# Mutations at the interface between a nanobody and Pcc1

The nanobody examined here covers a surface of the archaeal transcription factor Pcc1 formed by one face of a long helix and the strand beside it. Hydrophobic side chains run between the two, with charged residues along the margins. All structures and binding effects described below come from computation, and none has been measured.

Target sequence: MHKAEFVLEFETEKEAKIIFNSLYPEIKHRIPKTMVETKLSKSKIFLTICANTTSSLRAACNSYLRWIKTAVDVKDKISK

Starting nanobody: EVQLVESGGGLVQAGGSLRLSCVASGIGANVDYMAWYRQPPGNERDWVATIIKKLEMYADSVKGRFTVSRDNAKNTLYLQMNSLEPEDTATYYCWDIDKDIWGQGTLVTVSS

This is the structural model for those sequences.
Amino acid sequence: MHKAEFVLEFETEKEAKIIFNSLYPEIKHRIPKTMVETKLSKSKIFLTICANTTSSLRAACNSYLRWIKTAVDVKDKISK
Amino acid sequence: EVQLVESGGGLVQAGGSLRLSCVASGIGANVDYMAWYRQPPGNERDWVATIIKKLEMYADSVKGRFTVSRDNAKNTLYLQMNSLEPEDTATYYCWDIDKDIWGQGTLVTVSS
């Protein structure tokens, strides 16, 4: 079992909640052969990805990083 | 038509430091959404660090020792590696998350 842990730290709990709500639907409809857990705690999001092989873990990491990038872009576009 | 070129790898003794660079070139090049991966000999690429706008993330094995940063004026991504250990020996790749483009890699060898 191979594991990656992402800790996303934001300036405010509001920002973290916005990003978390963007990511959660993607997590629920996801990659075969992986297990993914996520938790929102104050201004931090914890995302844990487990896979049976290193190649599956790398592919999952790539996917989640792209979704995190998209979530950040969407938050920025609704702009302050 | 964006290209990424890593540099700064080399041989260093355990406890030492290196700074890797990844230069993005071509029309539309930027370093807004970047990650570092590394491939130890005989293994797959492992995630090391990510910088997405102001968000920085690190693998547990490198937290406190490695720092990702960028210089937008130079379209350059950096990885500062301190307190290097033999287990850090790998080819290091930069990855443009948005464009799904990889560099060619730069070899880091840490001797004990």
């Amino acid at each position: 079992m191979h594991k990656a842990e992402f800790v996303l730290e934001f300036e405010t709990e509001k920002e973290a909640k916005i990003i978390f709500n963007s990511l959660y639907p993607e997590i629920k409809h996801r990659i075969p052969k992986t297990m993914v857990e996520t938790k929102l705690s104050k201004s931090k999001i914890f995302l844990t990805i487990c896979a049976n092989t290193t190649s599956s873990l790398r592919a999952a990491c790539n996917s989640y990083l792209r979704w995190i990038k998209t979530a950040v872009d969407v938050k920025d576009k609704i702009s302050k | 038509e964006v290209q990424l070129v890593e540099s700064g790898g080399g041989l260093v003794q355990a406890g030492g430091s290196l700074r890797l660079s990844c230069v993005a070139s071509g029309i539309g090049a930027n370093v807004d959404y970047m990650a570092w991966y590394r491939q130890p000999p005989g293994n797959e690429r492992d995630w090391v660090a990510t910088i997405i706008k102001k968000l920085e993330m690190y693998a547990d094995s490198v937290k406190g020792r490695f720092t990702v940063s960028r210089d937008n004026a130079k379209n350059t991504l950096y990885l500062q590696m301190n307190s290097l250990e033999p287990e850090d020996t790998a080819t290091y790749y930069c990855w443009d998350i948005d464009k799904d483009i990889w560099g060619q890699g730069t070899l880091v060898t840490v001797s004990s």

Residues are numbered sequentially along each chain, without an antibody numbering scheme. Each step mutates the current lead, initially the starting nanobody, and is compared with it.

## CDR2 along the strand

The first step, Met57→Phe in the binder's CDR2, gives a large predicted loss. Methionine lies against Phe6 and Leu8 of the target's strand, whereas the phenylalanine variant has no reliable docked arrangement. Both side chains are hydrophobic, so the difficulty is probably shape: a rigid ring cannot bend to follow the surface.

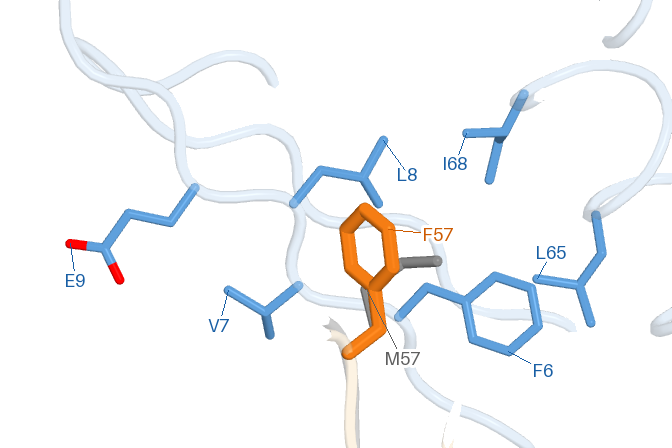
Met57→Phe, laid onto the earlier pose near target Phe6 and Leu8, with the old side chain gray, the new one orange and target residues blue. Throughout, dashed lines are the polar contacts of just the one model drawn; the discussion ignores those that don't recur across predictions.

With Leu55→Ile, the nanobody is less likely to bind, by the model. Isoleucine keeps leucine's contact with target Leu8 and adds Phe10, but the binder's Tyr33 stops packing against target Asp73. Branching closer to the backbone may shift the loop enough to offset the added contact.

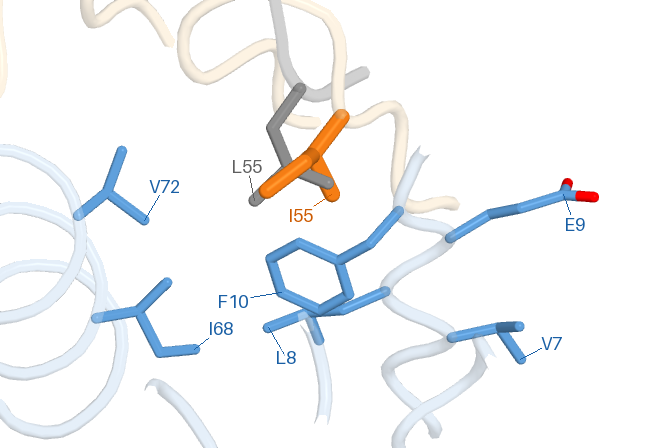
Leu55→Ile with target Leu8 and Phe10.

Leu55→Val produces a large predicted loss, and the binder can no longer be placed with confidence. Valine branches like isoleucine but is shorter, so it may fail to fill the space that leucine occupies against target Leu8.

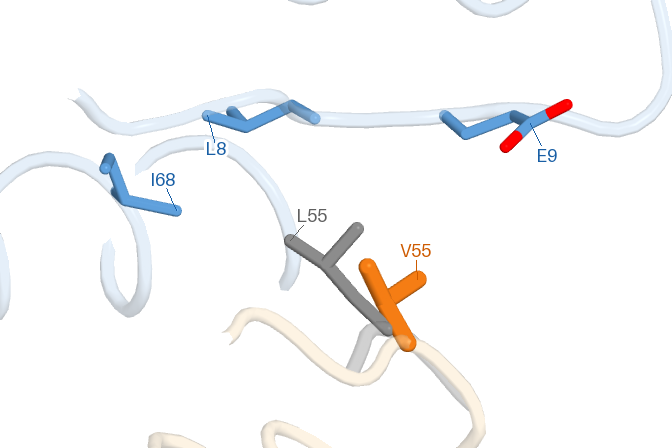
Leu55→Val, laid onto the earlier pose, with target Leu8, Glu9 and Ile68.

Next door, Lys54→Asp makes binding much less likely in the model. The lysine forms a salt bridge with target Glu11, and the variant yields no dependable complex. Reversing the charge plausibly turns that attraction into repulsion.

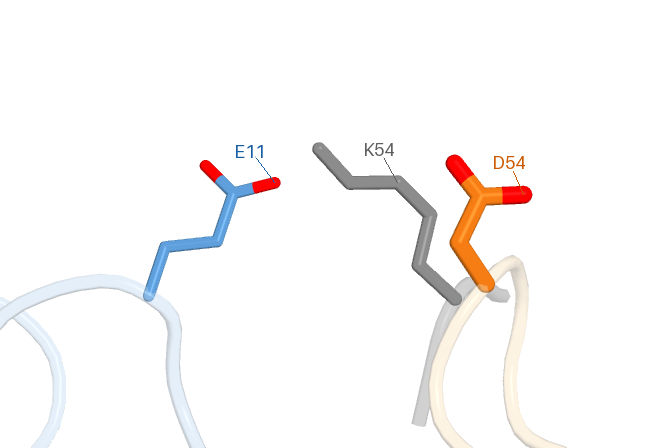
Lys54→Asp, laid onto the earlier pose, with target Glu11.

Glu56→Ile brings a predicted gain and becomes the current lead. Both side chains only graze target Val7, and the differences appear elsewhere. The binder's Met57 now packs against Val7, its Lys53 gains a salt bridge to target Asp73, and its Glu44 trades packing on target Ser55 for Arg58. Isoleucine favors an extended backbone and removes a charge near an acidic strand, either of which might help seat CDR2.

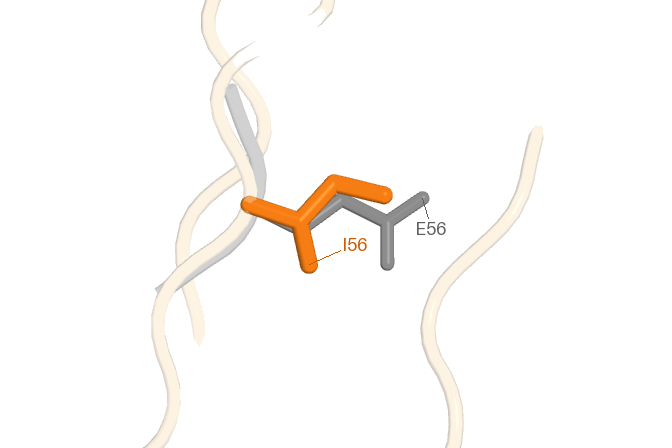
Glu56→Ile, with no target residue near enough to be drawn.

## The helix face and the adjoining strand

In CDR3, Ile97→Trp leads to a large predicted loss. Isoleucine rests on Leu65 and Arg66 of the target helix, and its backbone hydrogen-bonds to Arg66. With tryptophan the docking becomes uncertain, perhaps because the bulky indole holds the loop away from the helix.

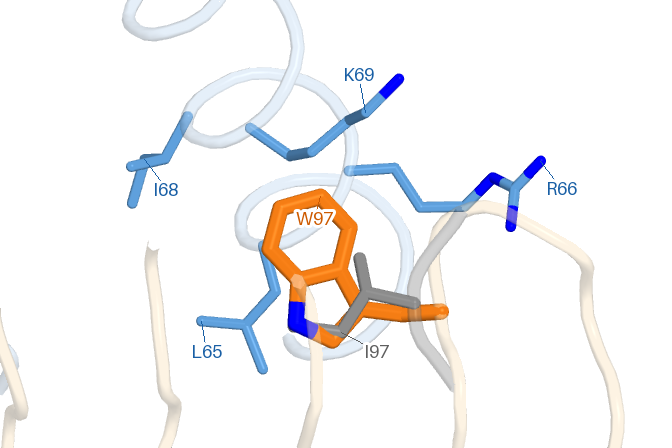
Ile97→Trp, laid onto the earlier pose, with target Leu65, Arg66 and Lys69.

The model rates Leu55→Arg, back in CDR2, as far less likely to bind. In the current lead, leucine touches both Leu8 and Phe10 of the target, while the arginine variant finds no convincing position. A long, charged side chain is presumably costly to bury in this hydrophobic patch.

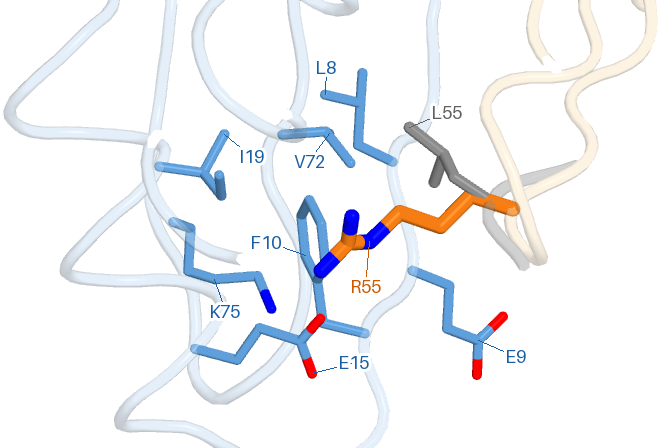
Leu55→Arg, laid onto the earlier pose, with target residues including Leu8, Phe10 and Val72.

A large predicted loss follows Tyr33→Phe in CDR1. Tyrosine packs against target Lys69 and Asp73 and hydrogen-bonds to the latter. Phenylalanine retains only the Lys69 contact, and the binder's Glu44 also stops packing on target Arg58. A ring without its hydroxyl may be a poor neighbor for these charged residues.

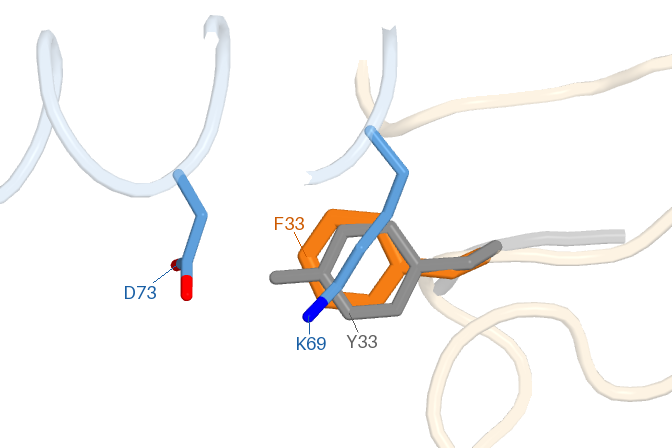
Tyr33→Phe with target Lys69 and Asp73.

## CDR3 and CDR1 on the helix

Trp95→His in CDR3 sharply lowers the modelled likelihood of binding. Tryptophan spans Asn62, Leu65 and Arg66 of the target, and no trustworthy complex emerges without it. The smaller, more polar histidine probably covers too little of this stretch.

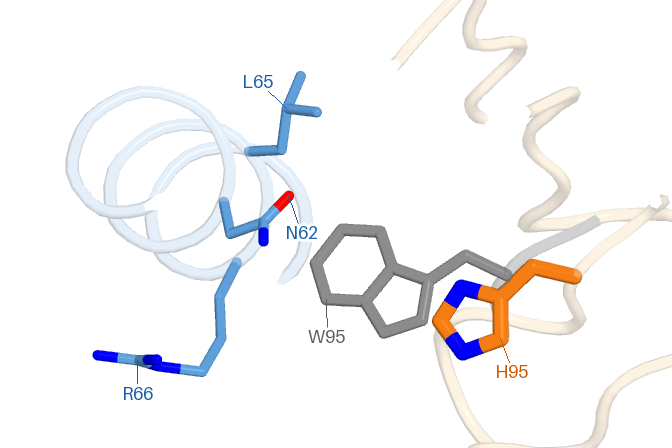
Trp95→His with target Asn62, Leu65 and Arg66.

For Trp95→Tyr, the predicted loss is also large, and the binder's placement is again unresolved. Tyrosine offers more surface than histidine, so the two results suggest that the site needs the full breadth of the indole.

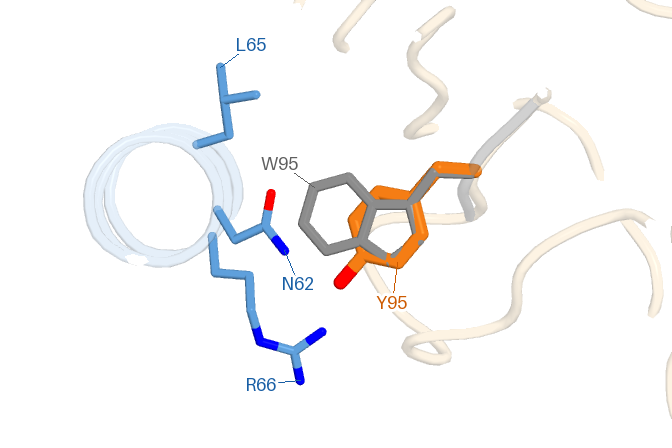
Trp95→Tyr, laid onto the earlier pose, with target Asn62, Leu65 and Arg66.

Tyr33→Arg leaves the nanobody much less likely to bind, by the model. Tyrosine's contacts with target Lys69 and Asp73 give way to an uncertain complex. Arginine could in principle pair with Asp73, but it would also bring bulk and positive charge close to Lys69, which may explain the result.

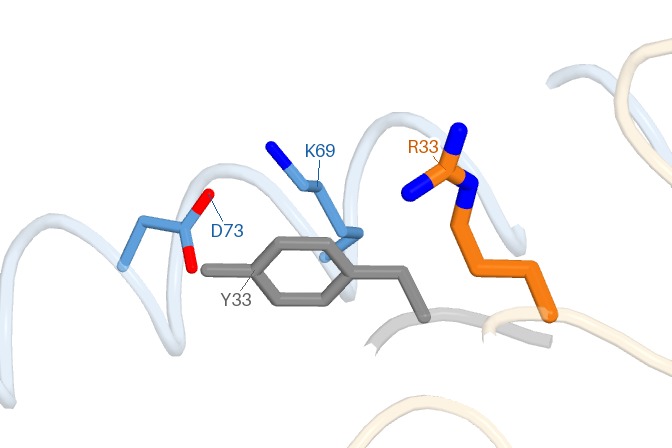
Tyr33→Arg with target Lys69 and Asp73.

## CDR2 from strand to helix

Ile56→Thr results in a large predicted loss. Threonine, like isoleucine, scarcely reaches target Val7. However, the binder's Met57 exchanges Val7 for target Ile68, and its Glu44 loses both packing and the salt bridge with target Arg58. Since threonine is also β-branched, isoleucine's hydrophobic character may be what matters, though the local contacts do not explain so large an effect.

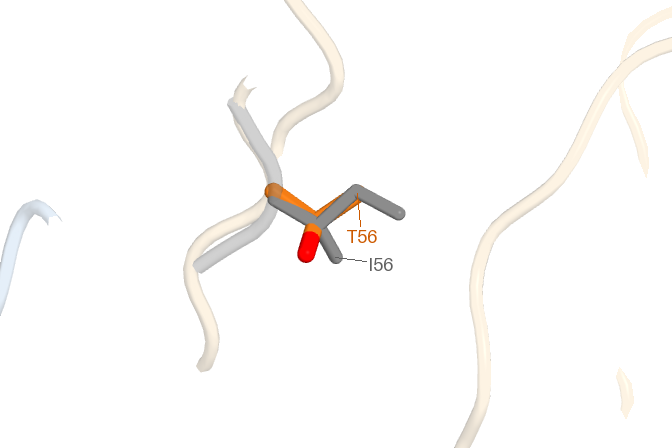
Ile56→Thr, with no target residue within drawing distance.

Binding is predicted to be far less likely with Leu55→Met. Methionine is hydrophobic and close to leucine in size, yet it gives no credible arrangement to replace leucine's packing on target Leu8 and Phe10. Together with isoleucine, valine and arginine, it suggests that the site selects for leucine's particular shape.

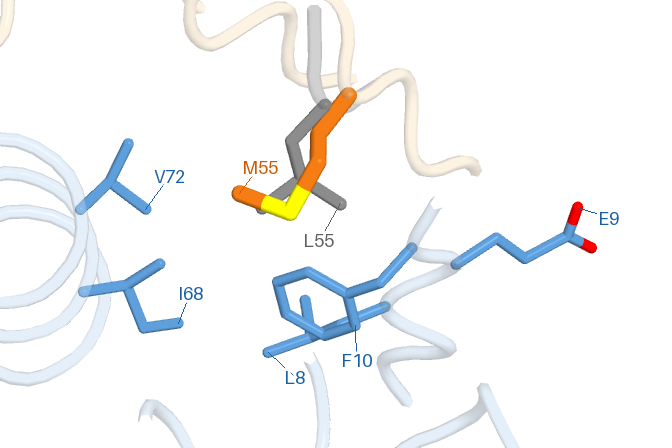
Leu55→Met with target Leu8, Phe10 and Ile68.

Lys53→Arg leaves the prediction essentially unchanged, and the current lead keeps its lysine. Both residues form salt bridges with target Asp73 and Asp76, so positive charge and sufficient reach appear to matter more than the exact end group.

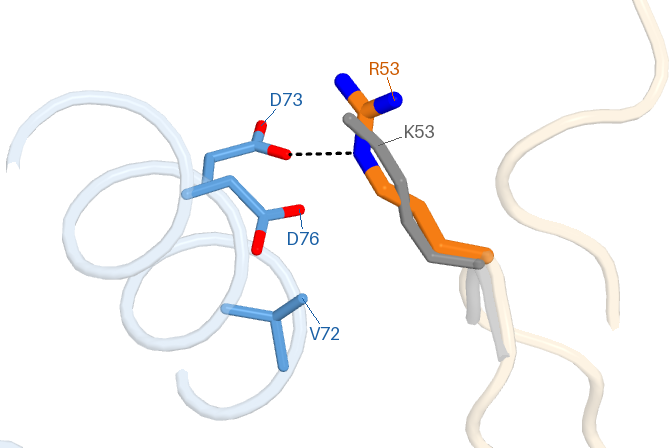
Lys53→Arg with target Val72, Asp73 and Asp76.

Met57→Trp carries a large predicted loss. Methionine lies across target Phe6, Val7 and Leu8, whereas the tryptophan variant cannot be docked reliably. As with phenylalanine, a rigid aromatic group seems unable to fit where a slender chain does.

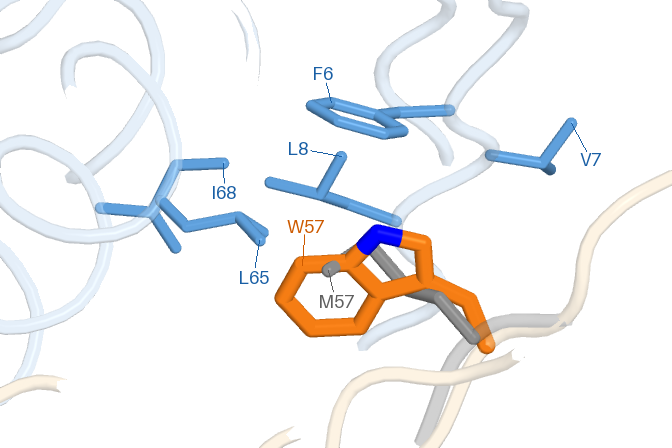
Met57→Trp, laid onto the earlier pose, with target Phe6, Val7, Leu8 and Leu65.

## CDR1 beside Lys69 and Asp73

With Tyr33→Ser, the nanobody is more likely to bind, by the model, and this variant becomes the current lead. Serine still touches target Lys69 but gives up the packing and hydrogen bond with Asp73, and the binder's Asp98 now lies near the like-charged Asp73. These contacts do not account for the gain, although they show that the hydrogen bond is dispensable. One reading that also fits phenylalanine and arginine is that a large side chain here needs a good polar match, as tyrosine has, while a small polar one avoids the crowding altogether.

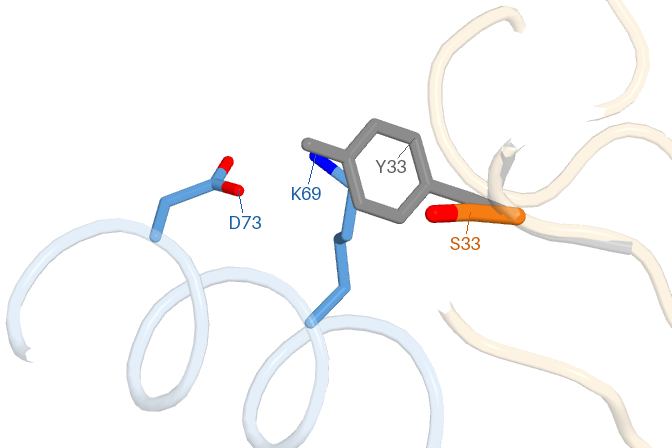
Tyr33→Ser with target Lys69 and Asp73.

## The interface as a whole

The best design carries Glu56→Ile and Tyr33→Ser. By the model it is far more likely to bind than the starting nanobody, and its interface is predicted with confidence.

Final nanobody: EVQLVESGGGLVQAGGSLRLSCVASGIGANVDSMAWYRQPPGNERDWVATIIKKLIMYADSVKGRFTVSRDNAKNTLYLQMNSLEPEDTATYYCWDIDKDIWGQGTLVTVSS

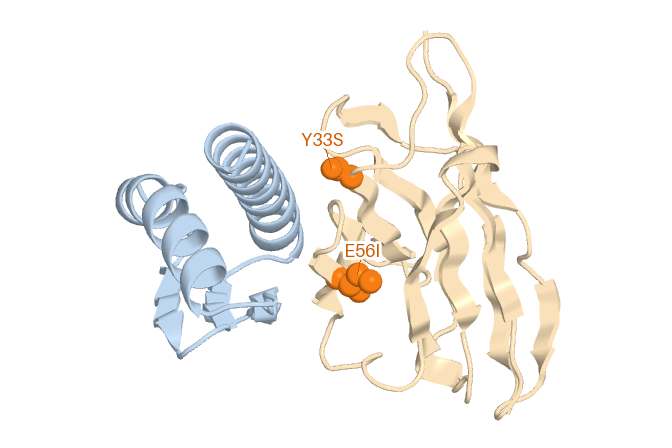
The final complex, with Pcc1 pale blue, the nanobody pale orange and the side chains that differ from the start shown as orange spheres.

The predictions favor a closely fitted hydrophobic core. On the target's strand, this means the binder's flexible Met57 across Phe6, Val7 and Leu8, and its Leu55 against Leu8 and Phe10. On the helix, it means the broad Trp95 and compact Ile97 over Leu65 and Arg66. The binder's Trp47, Thr50 and Ile52 extend this packing, and its Tyr37 and Glu44 engage target Arg58, but none of these was varied.

At the margins, the model prefers lysine or arginine at binder position 53, facing target Asp73 and Asp76, and a small polar serine at position 33. It favors isoleucine over glutamate or threonine at position 56, despite little direct contact. It also favors lysine over aspartate at position 54, although the salt bridge to target Glu11 is not seen in the final complex.

The mutations to avoid, on these predictions, are aromatic rings at binder position 57, departures from leucine at 55, smaller rings at 95, a bulky tryptophan at 97, a negative charge at 54, and phenylalanine or arginine at 33.